Engineer: The target is a DUF4783 domain-containing protein from Mucilaginibacter: MKLLCFLFVFSLLAAQPKPADPVEKTLILLKQSSWAELCKAFAPNIDLAIMEDGNTYTKEQATAKTNAFFAKNEPFTVKLIHRVDSNPDYKFAVFVLTGKTGSYRTSCSVRNNNGLLQINELHIEMEKIK

The starting design is a 77-residue minibinder: QDNPFTNPKPEAVVYHLVMKYYRARRRGLLDTPEEREAALRRYAENMRLLFGDAFTDEDARALGPYVEREIERLLRQ

Computed backbone of the complex, before any changes:
């Protein structure tokens, strides 16, 4: 009886919701090729760069460009290679996306906006093989 | 390699800022000193968000000169 009560209380504490981690959520969306959900997380104005084309775009413009890129360059491997996360609410991350067309260094600035992922910057460039 | 900050920042973050500035300059988006200064202020604000107190006023003063030096190098290639 006492052991069962202790385990029950421990399980409840262990089951508490974790704070949202915007880097982990971004990683999941990239790994699942969930481009529509990724683009829904864009800030209303986002710093998007794909190769040589970089600007502050509206969410709608950035969505079109991001979908076009991944339609031609879908990755089959996504690796998180670096993160800066000392601020619980604003983070920076770098991924390497690898697919048939090559490897791409993808950096982003992300935040937790009231429990929702928001992507403020997304830069995709060719990972040079050295 | 060259890290001008009193509190060194990861090369990945510094590279991200330099490349953001480079692309904007290459596209003619930062043609006036006022536009450049506004961009650098925005970059410093983002660095403060990422690093908090580890991004000092001295680091903020070093950011502009560093990015300008790196971008001039890139534009001459």
């Amino acid at each position: 009886m006492k052991l069962l009560c202790f385990l029950f209380v421990f399980s409840l504490l262990a089951a508490q919701p974790k704070p949202a981690d915007p880097v982990e959520k971004t990683l999941i969306l990239l790994k699942q090729s969930s481009w529509a959900e990724l683009c829904k997380a864009f800030a209303p104005n986002i710093d998007l760069a794909i190769m040589e084309d970089g600007n502050t775009y509206t969410k709608e413009q950035a969505t079109a460009k991001t979908n076009a890129f991944f339609a031609k360059n879908e990755p089959f491997t996504v690796k998180l290679i670096h993160r800066v996360d000392s601020n619980p609410d604003y983070k920076f991350a770098v991924f390497v996306l690898t697919g048939k067309t090559g490897s791409y260094r993808t950096s982003c600035s992300v935040r937790n906006n009231n429990g929702l992922l928001q992507i403020n910057e997304l830069h995709i460039e060719m990972e040079k093989i050295k | 390699q060259d890290n001008p900050f009193t509190n060194p920042k990861p090369e990945a973050v510094v590279y991200h800022l330099v490349m953001k500035y480079y692309r904007a300059r290459r596209r003619g988006l930062l043609d006036t000193p006022e536009e450049r200064e506004a961009a650098l202020r925005r970059y410093a604000e983002n660095m403060r968000l990422l690093f908090g107190d580890a991004f000092t006023d001295e680091d903020a003063r070093a950011l502009g000169p560093y990015v300008e030096r790196e971008i001039e190098r890139l534009l001459r290639q």

How does it sit?

Analyst: All structures and outcomes here are computed, not measured by experiment. The binder's first helix lies across the target's strands. Binder H16 meets target F92, S107, E121 and H123, while binder K20, R23, R26 and R27 pair with acidic side chains. From the second helix, L49, L50 and F51 cover a largely hydrophobic patch around target V84, Y90 and F92. This design is the reference until a variant outranks it.

Engineer: Take Y15K, M19N and R23T in the first helix. Y15 hydrogen-bonds to target E125, M19 grazes it, and R23 forms a salt bridge with it while touching target A49 and H123. Is weaker binding predicted?

Analyst: Yes, worse than the reference. N19 gains a hydrogen bond to target E125, but T23 hardly reaches the surface and K15 sits near the target's positive R105. Lost contacts and charge repulsion probably outweigh the gain.

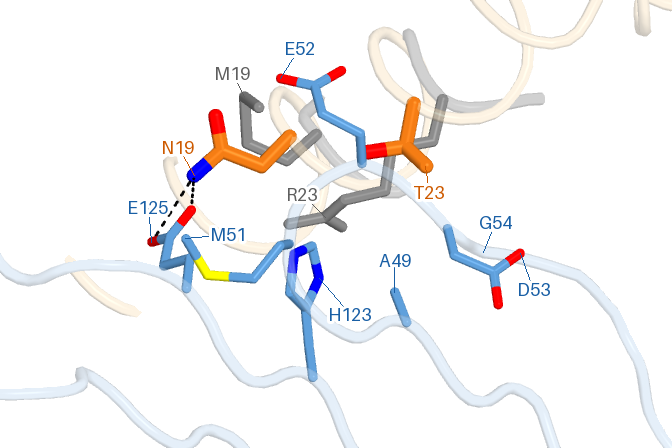
R23T and M19N near target A49, H123 and E125, with old side chains gray, new ones orange and target residues blue. In every panel, a dashed line is a polar contact in that particular model; some don't hold up in repeat predictions, and the text doesn't count them.

Engineer: R23P and R26L replace the arginines paired with target E125 and E52. My colleague expects poorer binding. Do the predictions agree?

Analyst: Yes, far poorer, and the binder cannot be placed reliably. Neither replacement can form a salt bridge, and proline may also distort the helix.

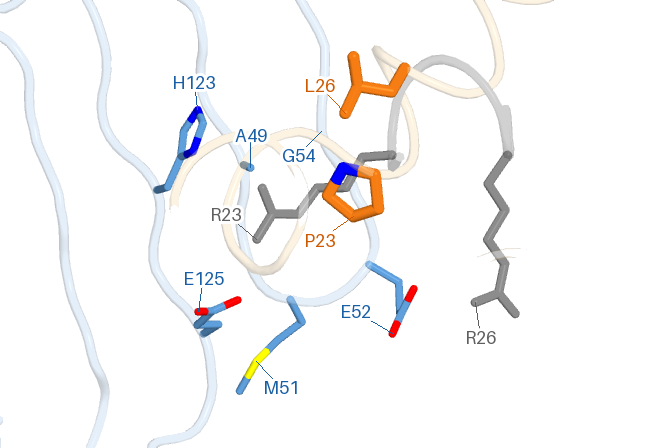
R23P and R26L overlaid on the reference pose near target E52 and E125.

Engineer: In the second helix, L49 touches target N87 and Y90, and L50 rests against target Y90, K91 and F92. Is L49V with L50I a downgrade?

Analyst: Yes, a predicted downgrade. V49 keeps target Y90 but loses the backbone hydrogen bond to N87, and I50 shifts toward target V84 and F92. Side chains that branch next to the backbone may suit this helix and patch less well.

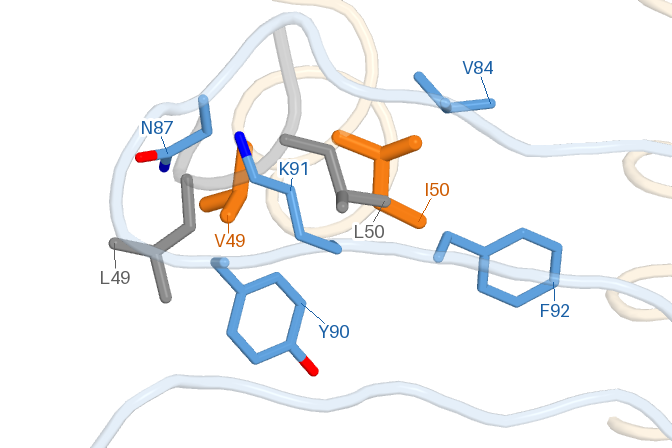
L49V and L50I beside target V84, N87, Y90 and F92.

Engineer: H16M, R26V and L49A alter the hydrogen bonder to target S107, E121 and H123, the partner of target E52, and a leucine on target Y90. They would impair recognition. True?

Analyst: True, severely so in the predictions, with no dependable pose. Methionine cannot reproduce histidine's hydrogen bonds, a plausible cause, though the other edits may share the blame.

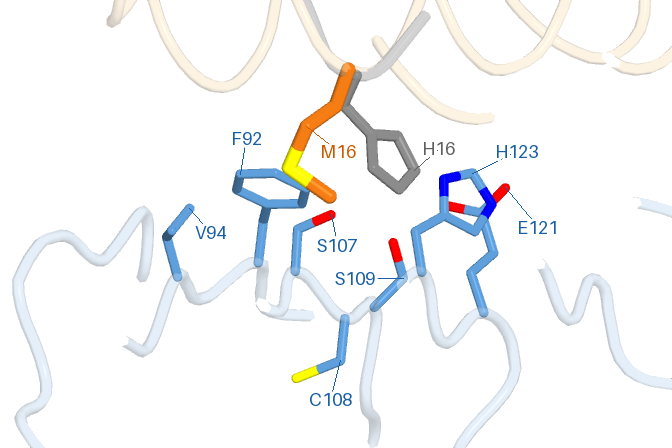
H16M overlaid on the reference pose among target F92, S107, E121 and H123.

Engineer: Binder K20 bridges target D47 and E121, and L50 lies against target Y90 and F92. Is K20T with L50F expected to bind worse?

Analyst: Yes, far worse, and its placement is uncertain. Threonine is short and uncharged, so it probably leaves those acids unpaired, while phenylalanine may crowd the leucine's site.

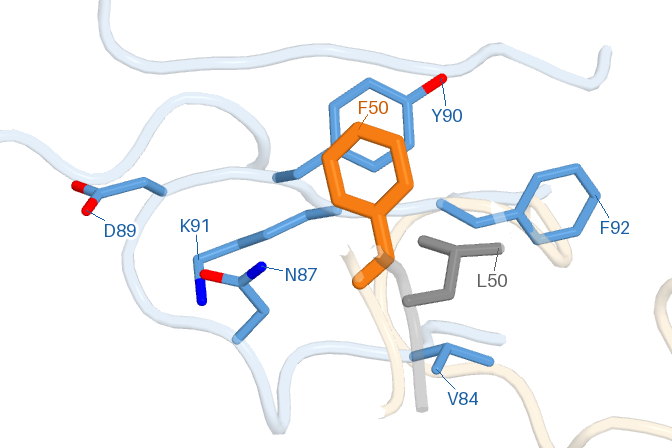
L50F overlaid on the reference pose near target Y90, K91 and F92.

Engineer: K20S and L49Y change that bridging lysine and the leucine touching target N87 and Y90. Is the modelled binding poorer?

Analyst: Yes, it is. Y49 preserves the leucine's contacts, but S20 only brushes target D47 and H123. The missing salt bridges are the likelier cause.

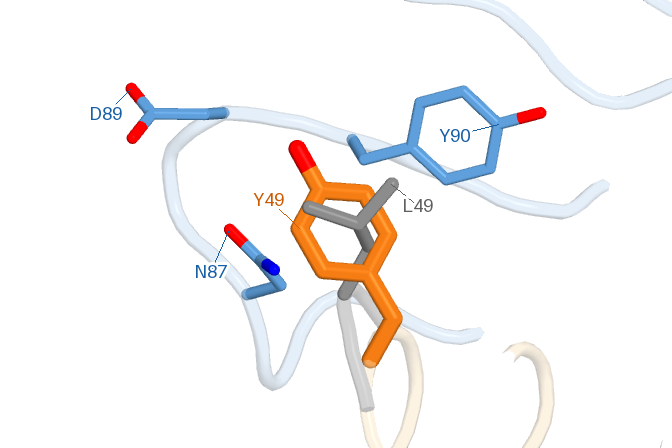
L49Y beside target N87, D89 and Y90.

Engineer: Consider R23H, L29F and N46H. R23 pairs with target E125, loop residue L29 skims target N55, and N46 in the second helix skims target Y90 and E121. Is this a step down?

Analyst: Yes, a large predicted one, without a trustworthy pose. Histidine lacks arginine's reach and dependable charge, which may matter at position 23, but the edits cannot be separated.

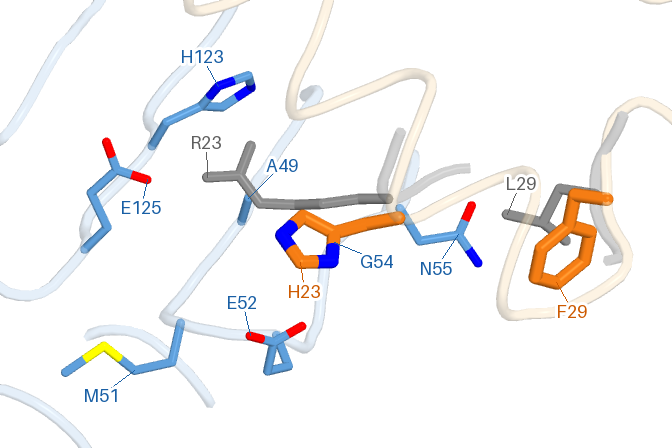
R23H and L29F overlaid on the reference pose near target A49, N55 and E125.

Engineer: H16Y, K20N and R27Y replace the histidine and lysine around target E121 and the arginine paired with target D53. Would recognition suffer?

Analyst: It is predicted to suffer greatly, and no clear arrangement emerges. Tyrosine may be too large for the histidine's site, and the other edits remove positive charges facing an acidic surface.

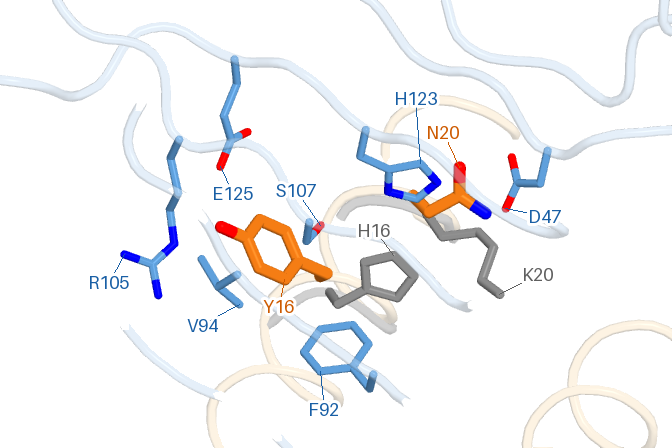
H16Y and K20N overlaid on the reference pose near target D47, F92 and H123.

Engineer: Binder V13 and L50 both lean on target F92. Should we expect V13I with L50Y to bind worse?

Analyst: Yes, worse than the reference. I13 adds target V84, but Y50 trades target K91 and F92 for S109. Binder Y15 and H16 also lose hydrogen bonds to target E125 and E121, respectively, suggesting that the added bulk disturbs the first helix's seating.

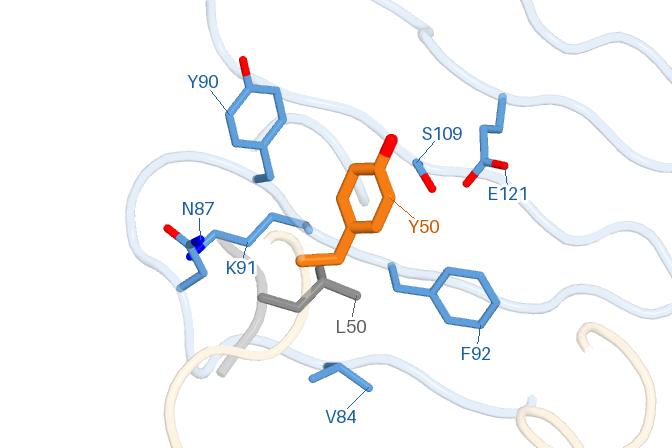
L50Y among target Y90, F92 and S109.

Engineer: Y15H alone replaces the tyrosine that rests on target E125 and hydrogen-bonds to it. My colleague expects poorer binding. Is that the prediction?

Analyst: No, it is predicted to bind more strongly and becomes the reference. H15 keeps the hydrogen bond, and binder R27 now lies against target N55 and hydrogen-bonds to it. The smaller ring may let the helix settle better.

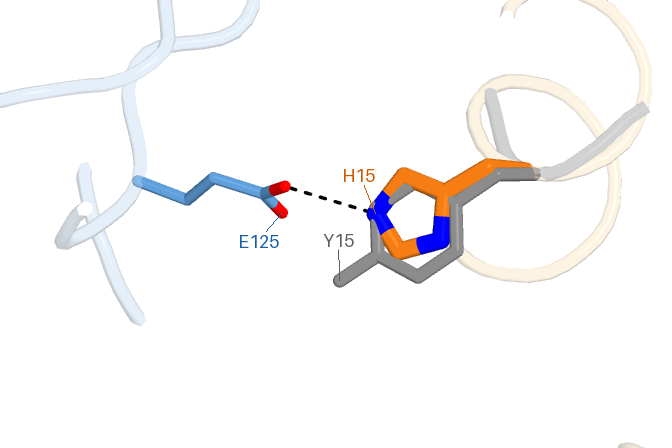
Y15H beside target E125.

Engineer: In this reference, R23 rests on target A49 and hydrogen-bonds to the backbone of target M51. Is R23Y a downgrade?

Analyst: Yes, a large computed downgrade. Y23 lies against target E52, the pose shifts, and binder R27 loses target N55. This lone edit suggests that a rigid ring cannot stand in for arginine's long, flexible, charged side chain.

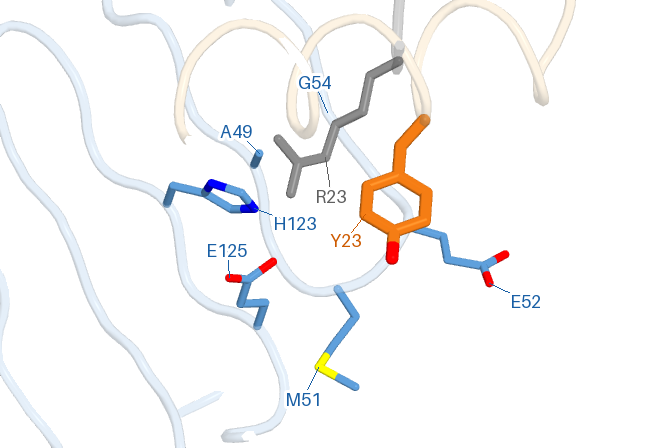
R23Y near target A49, M51 and E52.

Engineer: F51I, replacing the second helix's ring on target V84, would impair recognition. True?

Analyst: True, as modelled. I51 only grazes target V84 and S86, and although binder P10 picks up V84, that apparently does not compensate. Isoleucine probably lacks the ring's reach.

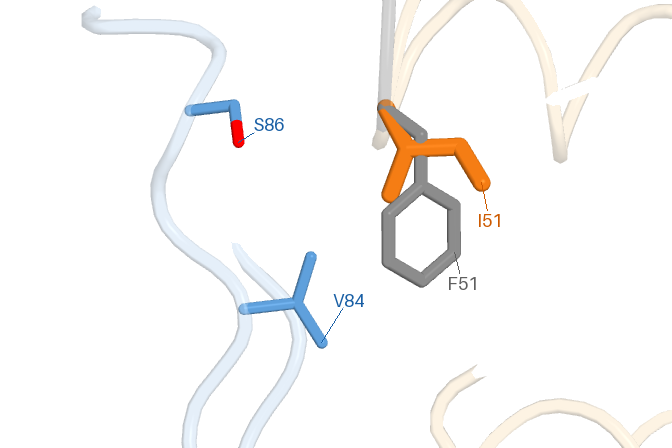
F51I beside target V84 and S86.

Engineer: V13 touches target F92, while I71 in the third helix has no lasting target contact. Is V13F with I71A predicted to bind worse?

Analyst: No, better, and both edits enter the reference. F13 stays on target F92, and A71 remains off the interface. Binder Y22, N46 and L50 gain contacts with target E52, Y90 and V84, respectively. Fuller packing may explain it, but neither edit can take the credit alone.

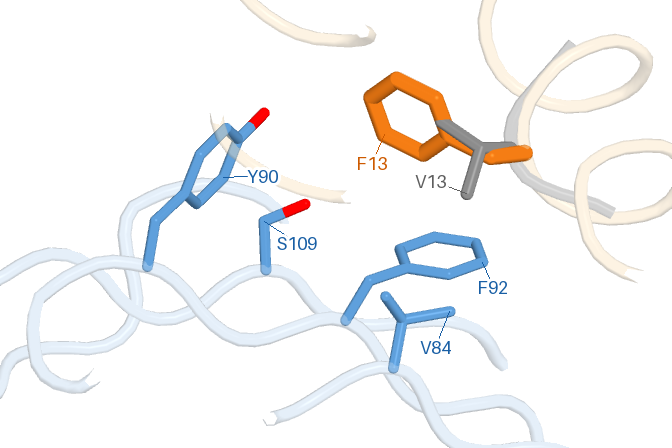
V13F near target V84, Y90 and F92.

Engineer: H16 hydrogen-bonds to target E121 and H123, and K20 pairs with target D47 and E121. Does H16R with K20Y bind more poorly in the predictions?

Analyst: Yes, much more poorly, with no reliable placement. The pair roughly preserves net charge, so the shape and position of the side chains probably matter as well.

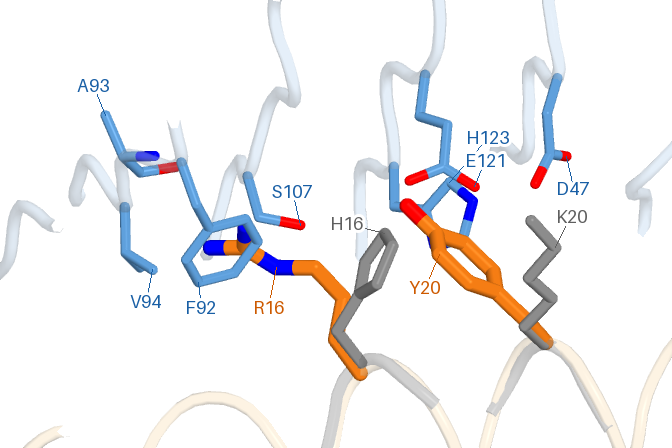
H16R and K20Y overlaid on the reference pose near target D47, E121 and H123.

Engineer: F13 touches target F92, Y22 hydrogen-bonds to target E52, and N46 meets target Y90. Are F13V, Y22F and N46M together a downgrade?

Analyst: No, a predicted upgrade, and the new reference. V13 keeps target F92, F22 has no lasting contact, and M46 spans target Y90 and F92. Binder L50 adds a backbone hydrogen bond to target S86. Flexible, nonpolar methionine plausibly suits those aromatic rings, though its effect is not isolated.

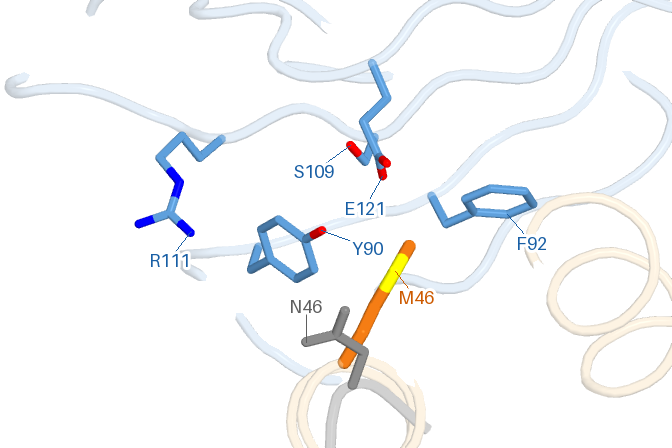
N46M beside target Y90 and F92.

Engineer: K9R, K20R and F51N change the lysine between target D47 and E121, plus K9 and F51, both on target V84. Would they impair recognition?

Analyst: Yes, the predicted impairment is large. R20 keeps the salt bridges, but R9 and N51 scarcely reach target V84, and binder M46 and L50 lose target F92 and V84, respectively. Eroded hydrophobic packing looks like the main cost.

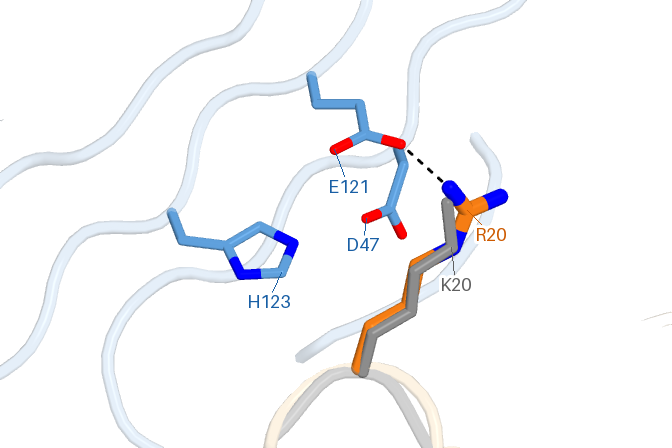
K20R among target D47, E121 and H123.

Engineer: V13 touches target F92, R27 hydrogen-bonds to target G54 and N55, and L49 meets target N87 and Y90. Are V13A, R27E and L49K expected to weaken binding?

Analyst: Yes, greatly. A13 and K49 retain those contacts, but E27 disengages, and binder M46 and L50 again lose some packing. A negative charge near the target's acidic E52 and D53 may be part of the problem.

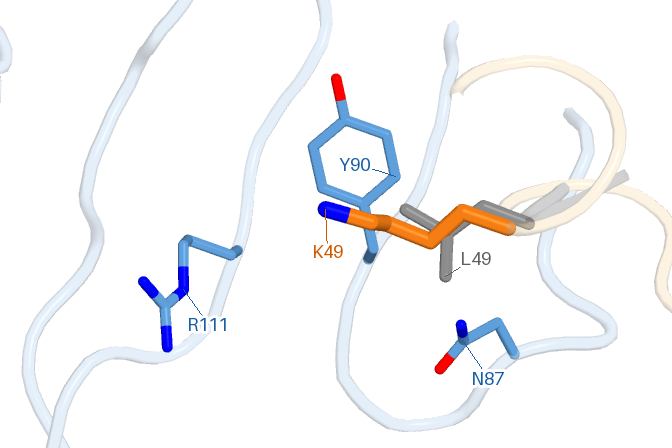
L49K near target N87, Y90 and R111.

Engineer: P8 brushes target H82, while L50 contacts target V84, S86, Y90, K91 and F92. My colleague expects P8E with L50A to bind more poorly. Is that so?

Analyst: Yes, far more poorly by prediction. E8 gains target V84 and a hydrogen bond to S86, but A50 keeps only target Y90. Alanine probably leaves a gap that contacts at the rim cannot make up for.

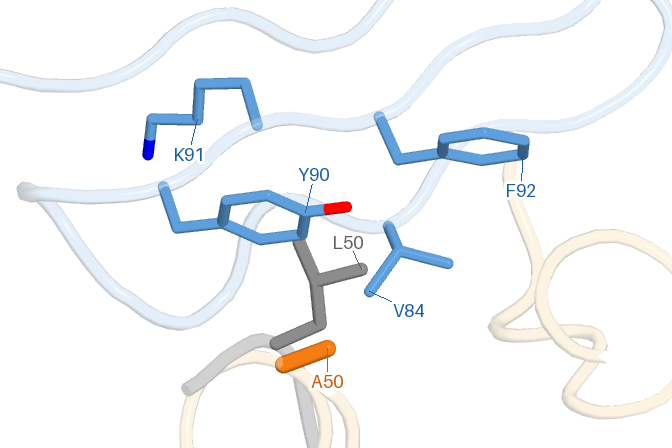
L50A among target V84, Y90, K91 and F92.

Engineer: A12 rests on target H82, and M46 and L50 cover target Y90 and F92. Should A12E, M46R and L50E count as a downgrade?

Analyst: Yes, a steep predicted one, with the pose unresolved. All three put charges where nonpolar side chains packed, and stripping water from those charges is likely costly.

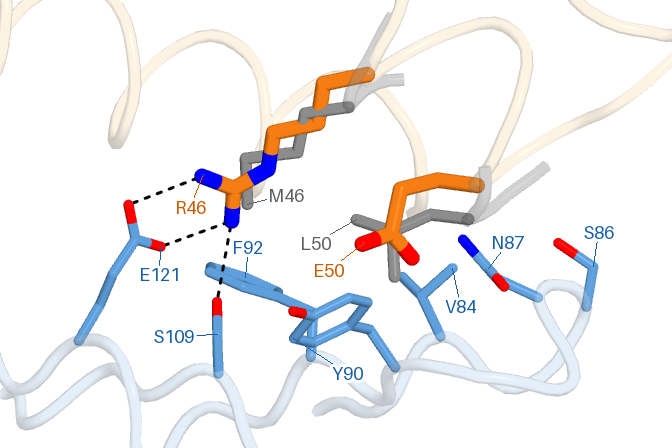
L50E and M46R overlaid on the reference pose near target V84, Y90 and F92.

Engineer: Which design comes out best overall?

Analyst: The one carrying Y15H, Y22F, N46M and I71A, with valine back at position 13: QDNPFTNPKPEAVVHHLVMKYFRARRRGLLDTPEEREAALRRYAEMMRLLFGDAFTDEDARALGPYVEREAERLLRQ

It is predicted to bind far better than the start, and its interface is modelled with confidence.

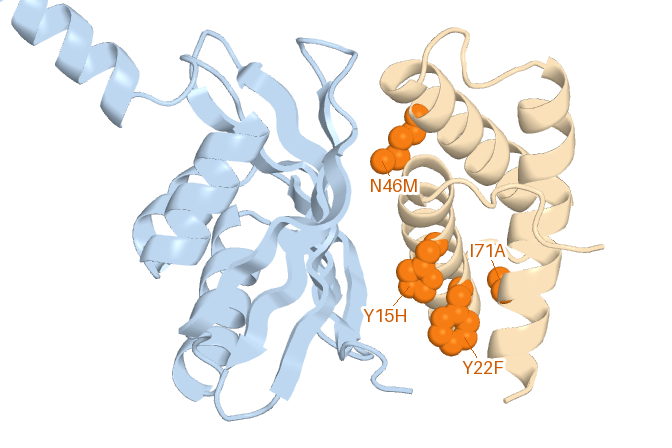
The final complex, with the target pale blue, the binder pale orange and side chains that differ from the start as orange spheres.

Engineer: What does this target want from a binder?

Analyst: The predictions favor a polar first helix beside a hydrophobic second helix. On the first, they favor histidine at 16 for target S107, E121 and H123, a long positive side chain at 20 for target D47 and E121, and arginines at 23, 26 and 27 along the target's A49 to N55 stretch. At 15, histidine is preferred to tyrosine opposite target E125.

On the second, they favor M46, L49, L50 and F51 covering target V84, Y90 and F92, helped by V13 from the first helix. Fit seems to matter at position 50, since every variant replacing that leucine ranks lower, whether the substitute is smaller, differently branched, aromatic or charged.

They disfavor removing or reversing the positive charges facing the target's acids, putting lysine near target R105, placing proline mid-helix, and shrinking or charging the hydrophobic cluster. Only H15, R23 and F51 are supported by single edits, so the other preferences are inferences from combined edits and modelled contacts.